The starting design was a 66-residue minibinder with two helices, set against a bacterial DUF3368 domain-containing protein.

Target sequence: MGLGRELEAVADAGPLIHLGEIGALPLLAVFRAIHVPDGVWAETVGAGRVSADDLESVGTVQRHAINAALLRPFIKEYGLDRLHPGESECLFLCRRIDVPLLLADDLAARDAARRQGIRSVGSLGIVVRAFHLGRLSLAEAEGRIRRLHRVSSLFVTQAIADLAIEQLRRV

Starting binder: RILRGTKGEPLTESDLFRILYYDAVDIYLWALDEDDEEYDELEKAAYKRAKKDAKKMTKEELAAAQ

Co-folded model of the target and the binder:
Amino acid sequence: MGLGRELEAVADAGPLIHLGEIGALPLLAVFRAIHVPDGVWAETVGAGRVSADDLESVGTVQRHAINAALLRPFIKEYGLDRLHPGESECLFLCRRIDVPLLLADDLAARDAARRQGIRSVGSLGIVVRAFHLGRLSLAEAEGRIRRLHRVSSLFVTQAIADLAIEQLRRV
Amino acid sequence: RILRGTKGEPLTESDLFRILYYDAVDIYLWALDEDDEEYDELEKAAYKRAKKDAKKMTKEELAAAQ
Repeated sequence: MGLGRELEAVADAGPLIHLGEIGALPLLAVFRAIHVPDGVWAETVGAGRVSADDLESVGTVQRHAINAALLRPFIKEYGLDRLHPGESECLFLCRRIDVPLLLADDLAARDAARRQGIRSVGSLGIVVRAFHLGRLSLAEAEGRIRRLHRVSSLFVTQAIADLAIEQLRRV
Repeated sequence: RILRGTKGEPLTESDLFRILYYDAVDIYLWALDEDDEEYDELEKAAYKRAKKDAKKMTKEELAAAQ
């Protein structure tokens, strides 16, 4: 177990869209593998919200077909009826392939992951992690955080952006 | 097609607390360290920080979300 250990993650739509909006999809390379359920692919790439070429250029993205006959009992067992379908696929996939890390910005998805003992990281956290792992200079990380606030559709206030940047400066 | 937790959706005080909590997790728990003792203490600190910040920011941040 070393500092900056490469981890695998399952990606919900939020981080793919929000990082894509600020040109930061390459930061996903901090993870050894990014597992994308087909429902999330449809919601992002299929819906034209994320460039297929940009996402595939990360080099570590793997798509997964999700068996609806197995998903439905899982949704019932874990009380996930009110989640967006892509989020339910993500949690199912986390357990199916034993990848207990979810990339998600949506509050309901992060809450559901937490109740199941699955750690989650948002778009902000991906930028913070990339900085600490040496993939971004301080100035680059500050720029990415400010673009999450100013450019992306993710809710990040100036106060939250300033807090994150202040914390990075203490390294 | 509305992104959850994005600009344009109404935010409650409870939503703000949860956003701040997960932001604190993202900022302070970036390492995803398997040391459960250190992780548990950092998570407790993130929760306490989010609760304090939510009380301070409620009027200003809720207004900004509208």

The structures and binding effects described here are a model's predictions, and none was measured.

The binder's first helix made most of the contacts. Its Ile19, Leu20 and Ile27 lay along a hydrophobic stretch of the target that included Leu107, Phe155, Ile160, Leu124 and Leu163. Beside that, binder Arg18 and Asp26 formed salt bridges with target Asp111 and Arg110, and binder Tyr22 packed and hydrogen-bonded against both. The loops and second helix added scattered contacts. Each variant was compared with the working design, meaning the best one so far.

L3P, in the binder's N-terminal loop, left predicted affinity about the same. Leu3 had rested on target Ile17 and His18, and proline kept only His18. This loop apparently tolerated a smaller, more rigid residue.

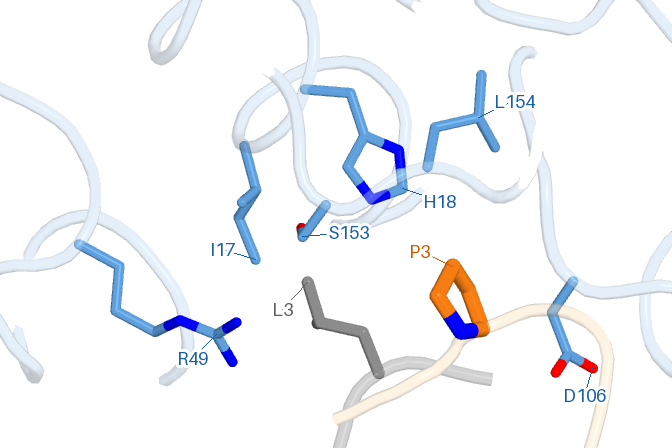
L3P near target Ile17 and His18, with the old side chain gray, the new one orange and target residues blue. The close-ups each come from a single predicted structure, whose polar contacts are dashed; only those that persist from model to model count as bonds in the text.

L20Q in the first helix, together with A65S in the second, was expected to reduce affinity. Leu20 had packed against target Ile160, which glutamine only grazed, and serine lost Ala65's faint contact with target Phe155. Both substitutions put polar groups beside hydrophobic ones, a plausible cost, though their shares could not be separated.

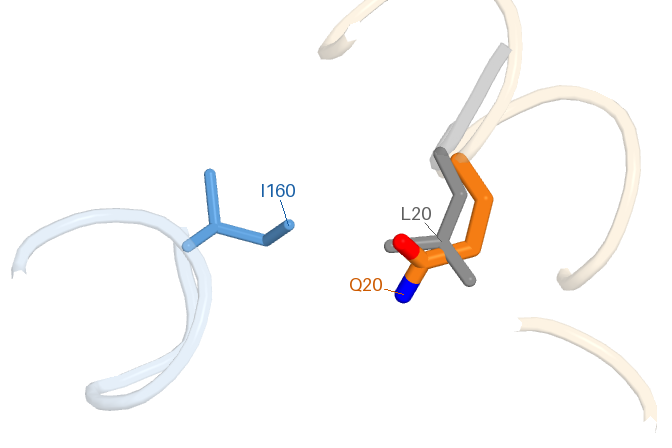
L20Q beside target Ile160.

R18K, in the first helix, made no real difference to predicted affinity. Lysine kept the salt bridge to target Asp111 and the packing on Leu107, suggesting that either long, positive side chain could serve.

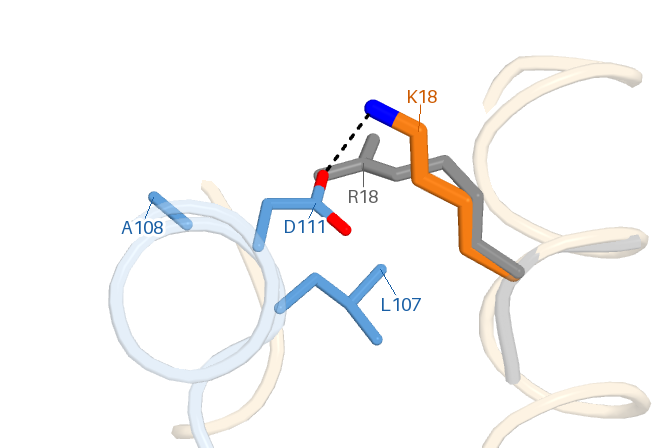
R18K with target Leu107, Ala108 and Asp111.

With G5N in the N-terminal loop, the binder was about as likely to bind, by the model. Gly5 had only brushed target Asp106 and Phe155, and asparagine made no lasting contact, so there was probably little to lose.

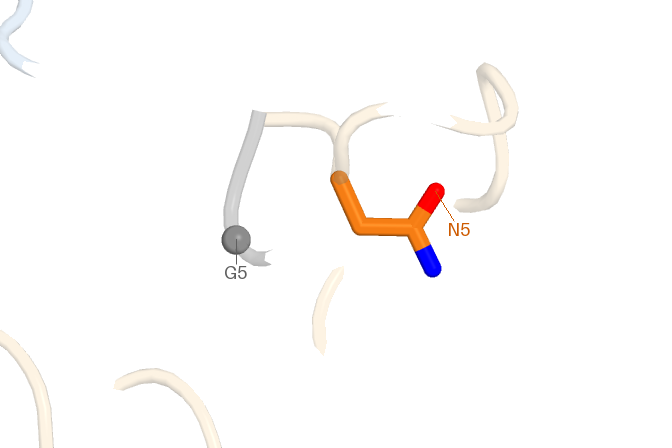
G5N, with the old binder laid onto the new pose and no target residue close enough to draw.

Predicted affinity was lower for D33N, in the loop between the helices, combined with E43L in the second helix. Position 33 stayed at the fringe of the interface, near target Arg119. Glu43 had formed a salt bridge with target Arg114, whereas leucine found no steady partner. Removing two negative charges near target arginines may have hurt, but neither substitution was tested alone.

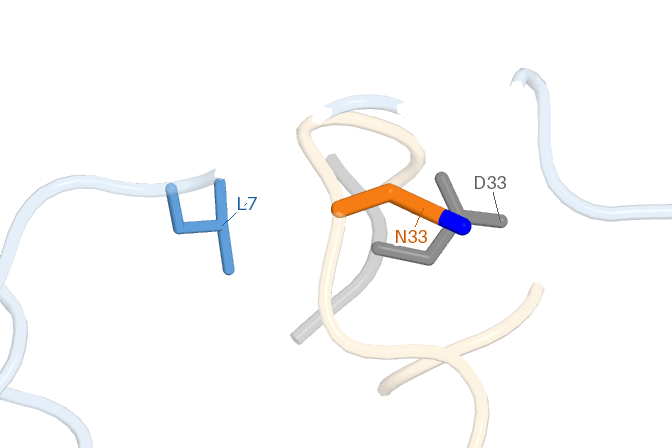
D33N near target Leu7, with the old binder laid onto the new pose.

Y22H, in the middle of the first helix, made the binder less likely to bind, by the model. Tyr22 had packed on target Leu107, Arg110 and Asp111, with hydrogen bonds to Asp111 and the backbone of both charged residues. Histidine retained only the Arg110 packing and one Asp111 hydrogen bond. The shorter ring probably could not match tyrosine's combination of broad surface and far-reaching hydroxyl.

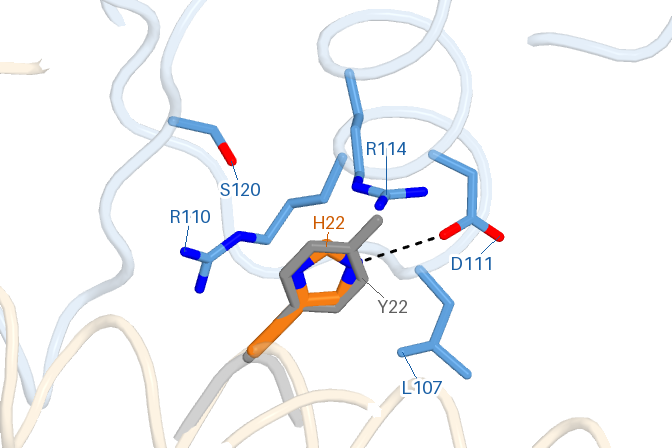
Y22H among target Leu107, Arg110, Asp111 and Arg114.

D23S and A31Q, both in the first helix, together left predicted affinity essentially unchanged. Asp23 had packed on target Leu124 and Ile160, and serine still reached Ile160. Position 31 barely reached target Arg129 with either side chain. Asp23 had no salt bridge to give up, so its charge may have been dispensable.

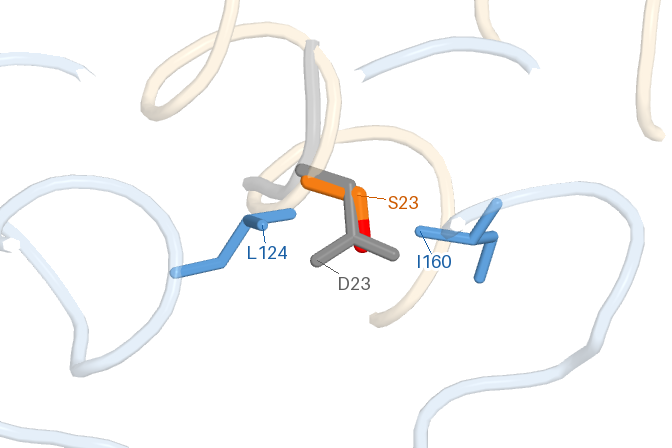
D23S beside target Leu124 and Ile160.

E34K, in the connecting loop, also had little effect on predicted affinity. Glu34 had no steady target contact in this pose, and Lys34 made a backbone hydrogen bond to target Arg119, a kind of bond that needs no particular side chain. The starting sequence remained the working design.

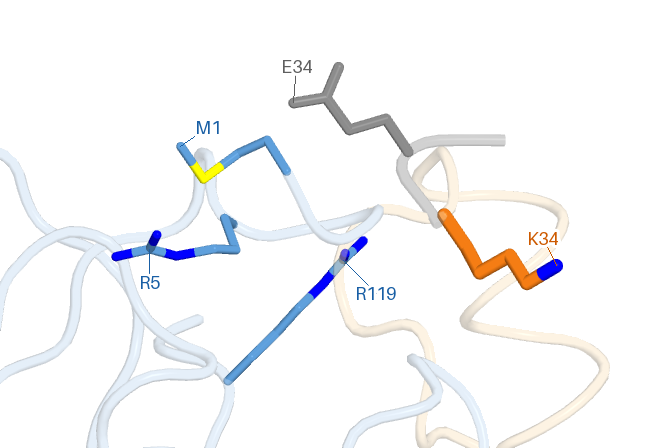
E34K near target Met1, Arg5 and Arg119.

D15E with I19V, both early in the first helix, was expected to enhance affinity. Asp15 had barely reached target Leu107, while glutamate, one methylene longer, packed against it. Valine kept Ile19's contacts with target Leu107 and Phe155, and binder Leu16 gained packing on Phe155. The pair may have fitted this hydrophobic patch more closely, although neither could be credited separately. Both were carried into the working design.

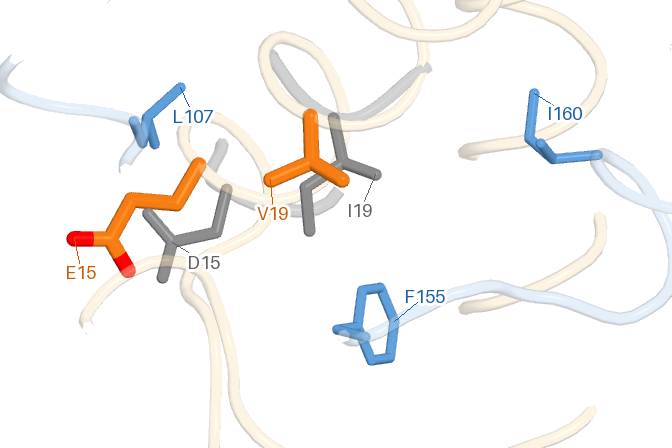
I19V and D15E with target Leu107, Phe155 and Ile160.

Predicted affinity was much lower with I2A, near the binder's N-terminus. Ile2 had no steady target contact, and alanine merely brushed target Asp106. Farther away, binder Asp26 lost packing on target Val121 and binder Tyr28 lost Leu163, while other contacts appeared. Isoleucine's bulk may have helped organize the loop, but the contacts did not explain so large a drop.

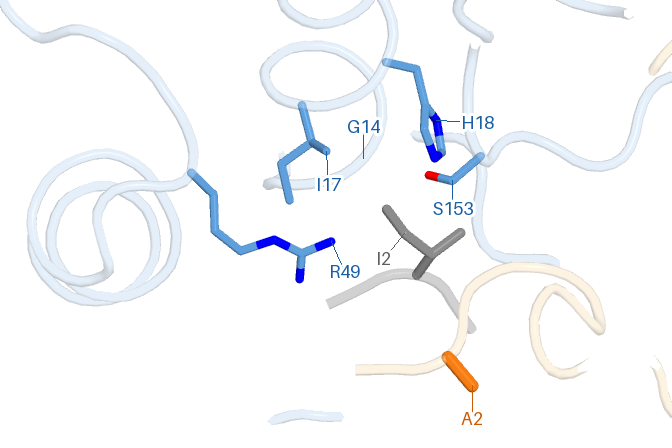
I2A near target Gly14, Ile17, His18 and Arg49.

E38D, in the connecting loop, made the binder more likely to bind, by the model. Neither side chain had a steady target contact. Elsewhere, binder Ile27 gained packing on target Ile160, and binder Trp30 on target Leu3 and Leu101. The effect was presumably indirect: aspartate often suits the position just before a helix and may have changed how the loop sat. This substitution joined the working design.

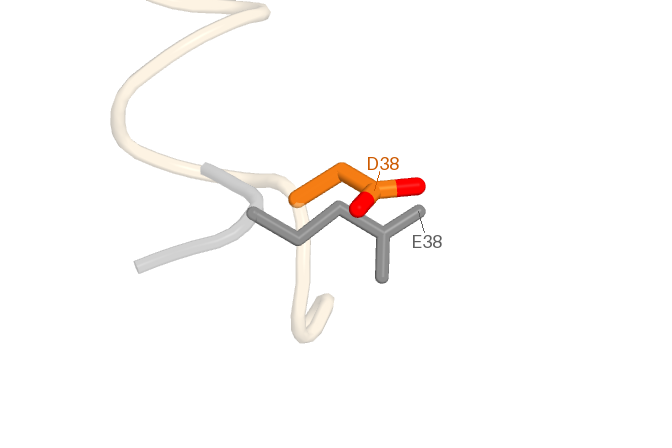
E38D, with no target residue close enough to draw.

E34M, in the same loop, was expected to reduce affinity sharply. In the working design, Glu34 now packed on target Met1 and Gly2. Methionine instead made a backbone hydrogen bond to target Arg119, and the pose shifted, costing binder Ile27 its Ile160 contact and Tyr28 its Leu163 contact. Since lysine had been tolerated earlier, any need for glutamate probably depended on the newer loop arrangement, or else the loop disfavored a nonpolar residue.

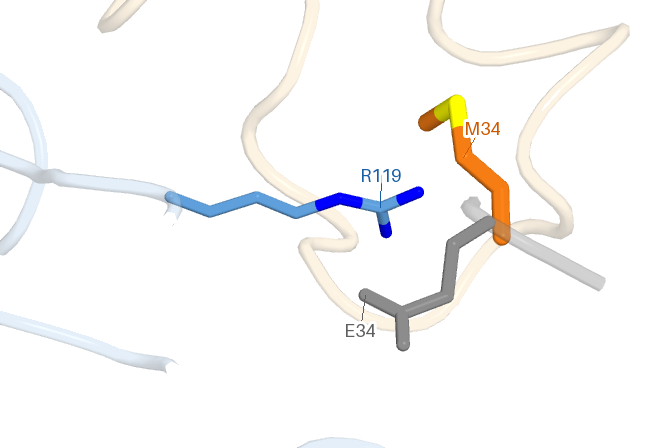
E34M near target Arg119, with the old binder laid onto the new pose.

L11M in the N-terminal loop, paired with D23G in the first helix, gave lower predicted affinity. Methionine kept Leu11's packing on target Phe155, but glycine hardly touched Leu124 and Ile160, and the binder shifted. Serine had been tolerated at position 23 in an earlier pair, so the trouble may have been glycine's missing side chain and poor helix propensity. A contribution from L11M could not be excluded.

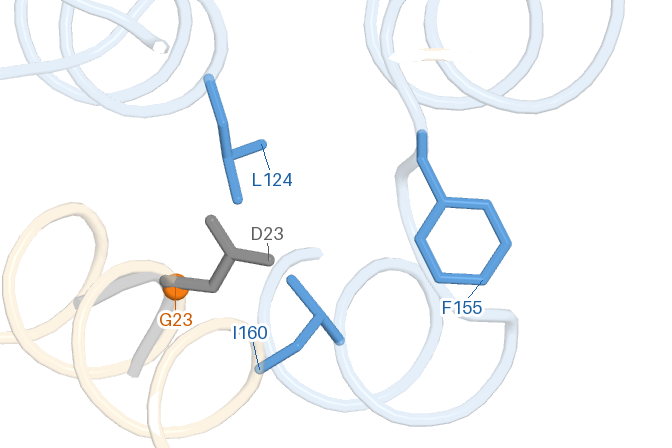
D23G with target Leu124, Phe155 and Ile160.

E43Q, in the second helix, left the modelled likelihood of binding about level. Glu43 had by now paired with target Arg119. Glutamine lost that salt bridge and the pose moved, without a clear penalty. The charge therefore seemed optional here, which cautions against blaming the earlier D33N and E43L result on a lost salt bridge alone.

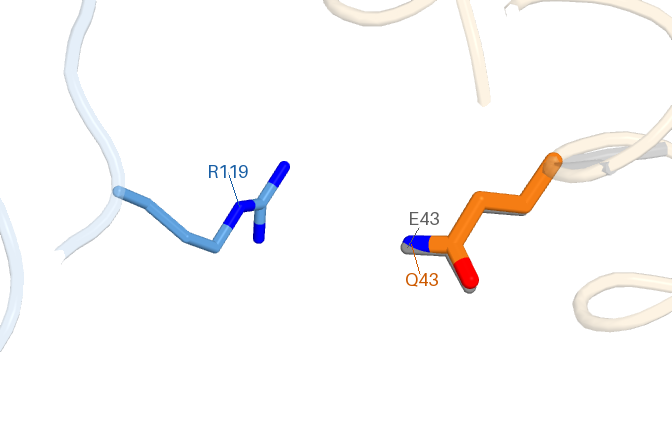
E43Q near target Arg119.

Predicted affinity held steady with L16M, in the first helix. Leu16 only lightly touched target Phe155 in the working design, and methionine packed against it. The closer contact brought no evident benefit, perhaps because binder Leu11 and Val19 already covered that ring.

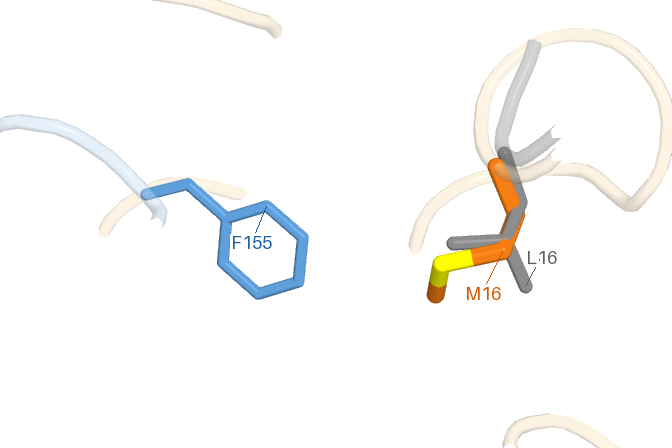
L16M beside target Phe155.

R4L in the N-terminal loop, with L29M late in the first helix, made the binder far less likely to bind, by the model. Position 4 only grazed target Phe155 before and after. Leu29 had packed on target Arg119, whereas methionine lay on Val121. The pose shifted, with binder Glu15 leaving target Leu107 and binder Tyr28 leaving Leu163 and Gln167. Disturbed packing at both ends of the helix may explain the drop, but either substitution could have caused it.

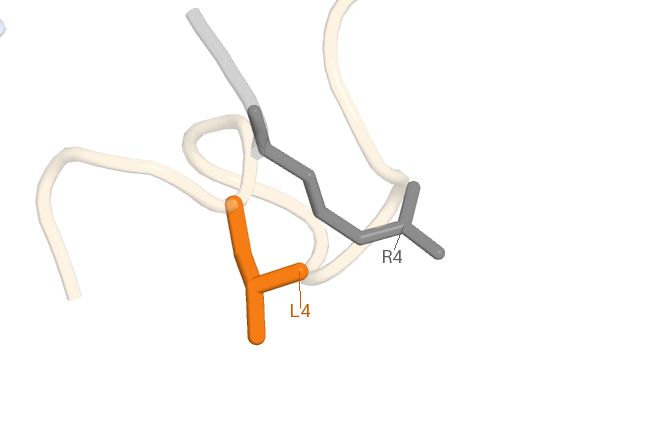
R4L, with no target residue close enough to draw.

The best design overall carried D15E, I19V and E38D. Its predicted affinity was much higher than that of the starting design, and its interface was modelled with confidence.

Final binder: RILRGTKGEPLTESELFRVLYYDAVDIYLWALDEDDEDYDELEKAAYKRAKKDAKKMTKEELAAAQ

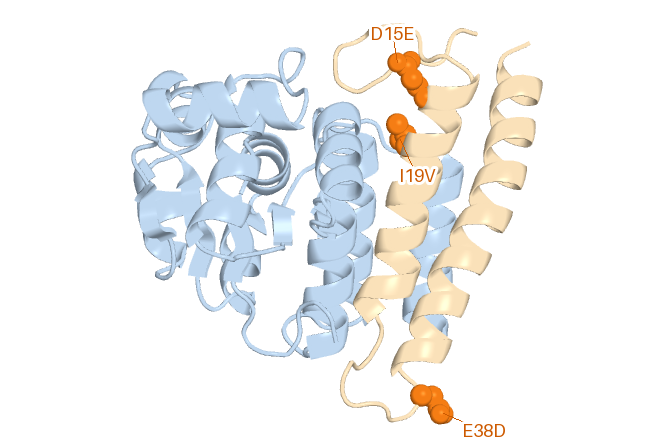
The final complex, with the target pale blue, the binder pale orange and side chains that differ from the start as orange spheres.

For this target, the predictions favored a helix laying nonpolar side chains along the hydrophobic stretch. Binder Val19 covered target Leu107 and Phe155, Leu20 met Ile160, and Ile27 and Tyr28 reached the area around Leu163 and Gln167. Glu15 added packing on Leu107, while Leu29 and Trp30 rested on the target strand around Arg119. Along the charged edge, the model preferred tyrosine to histidine at binder position 22 and accepted arginine or lysine at 18, opposite target Asp111. Binder Asp26 paired with target Arg110, though it was never varied.

Outside that helix, the predictions favored keeping Ile2, Glu34 and Asp38 in the binder's loops, even though only Glu34 had steady target contacts. They argued against alanine at 2 and methionine at 34. Glutamine at 20, glycine at 23, leucine at 43 and the R4L and L29M pair also looked worth avoiding, with less certainty about the individual substitutions because each was tested only alongside another.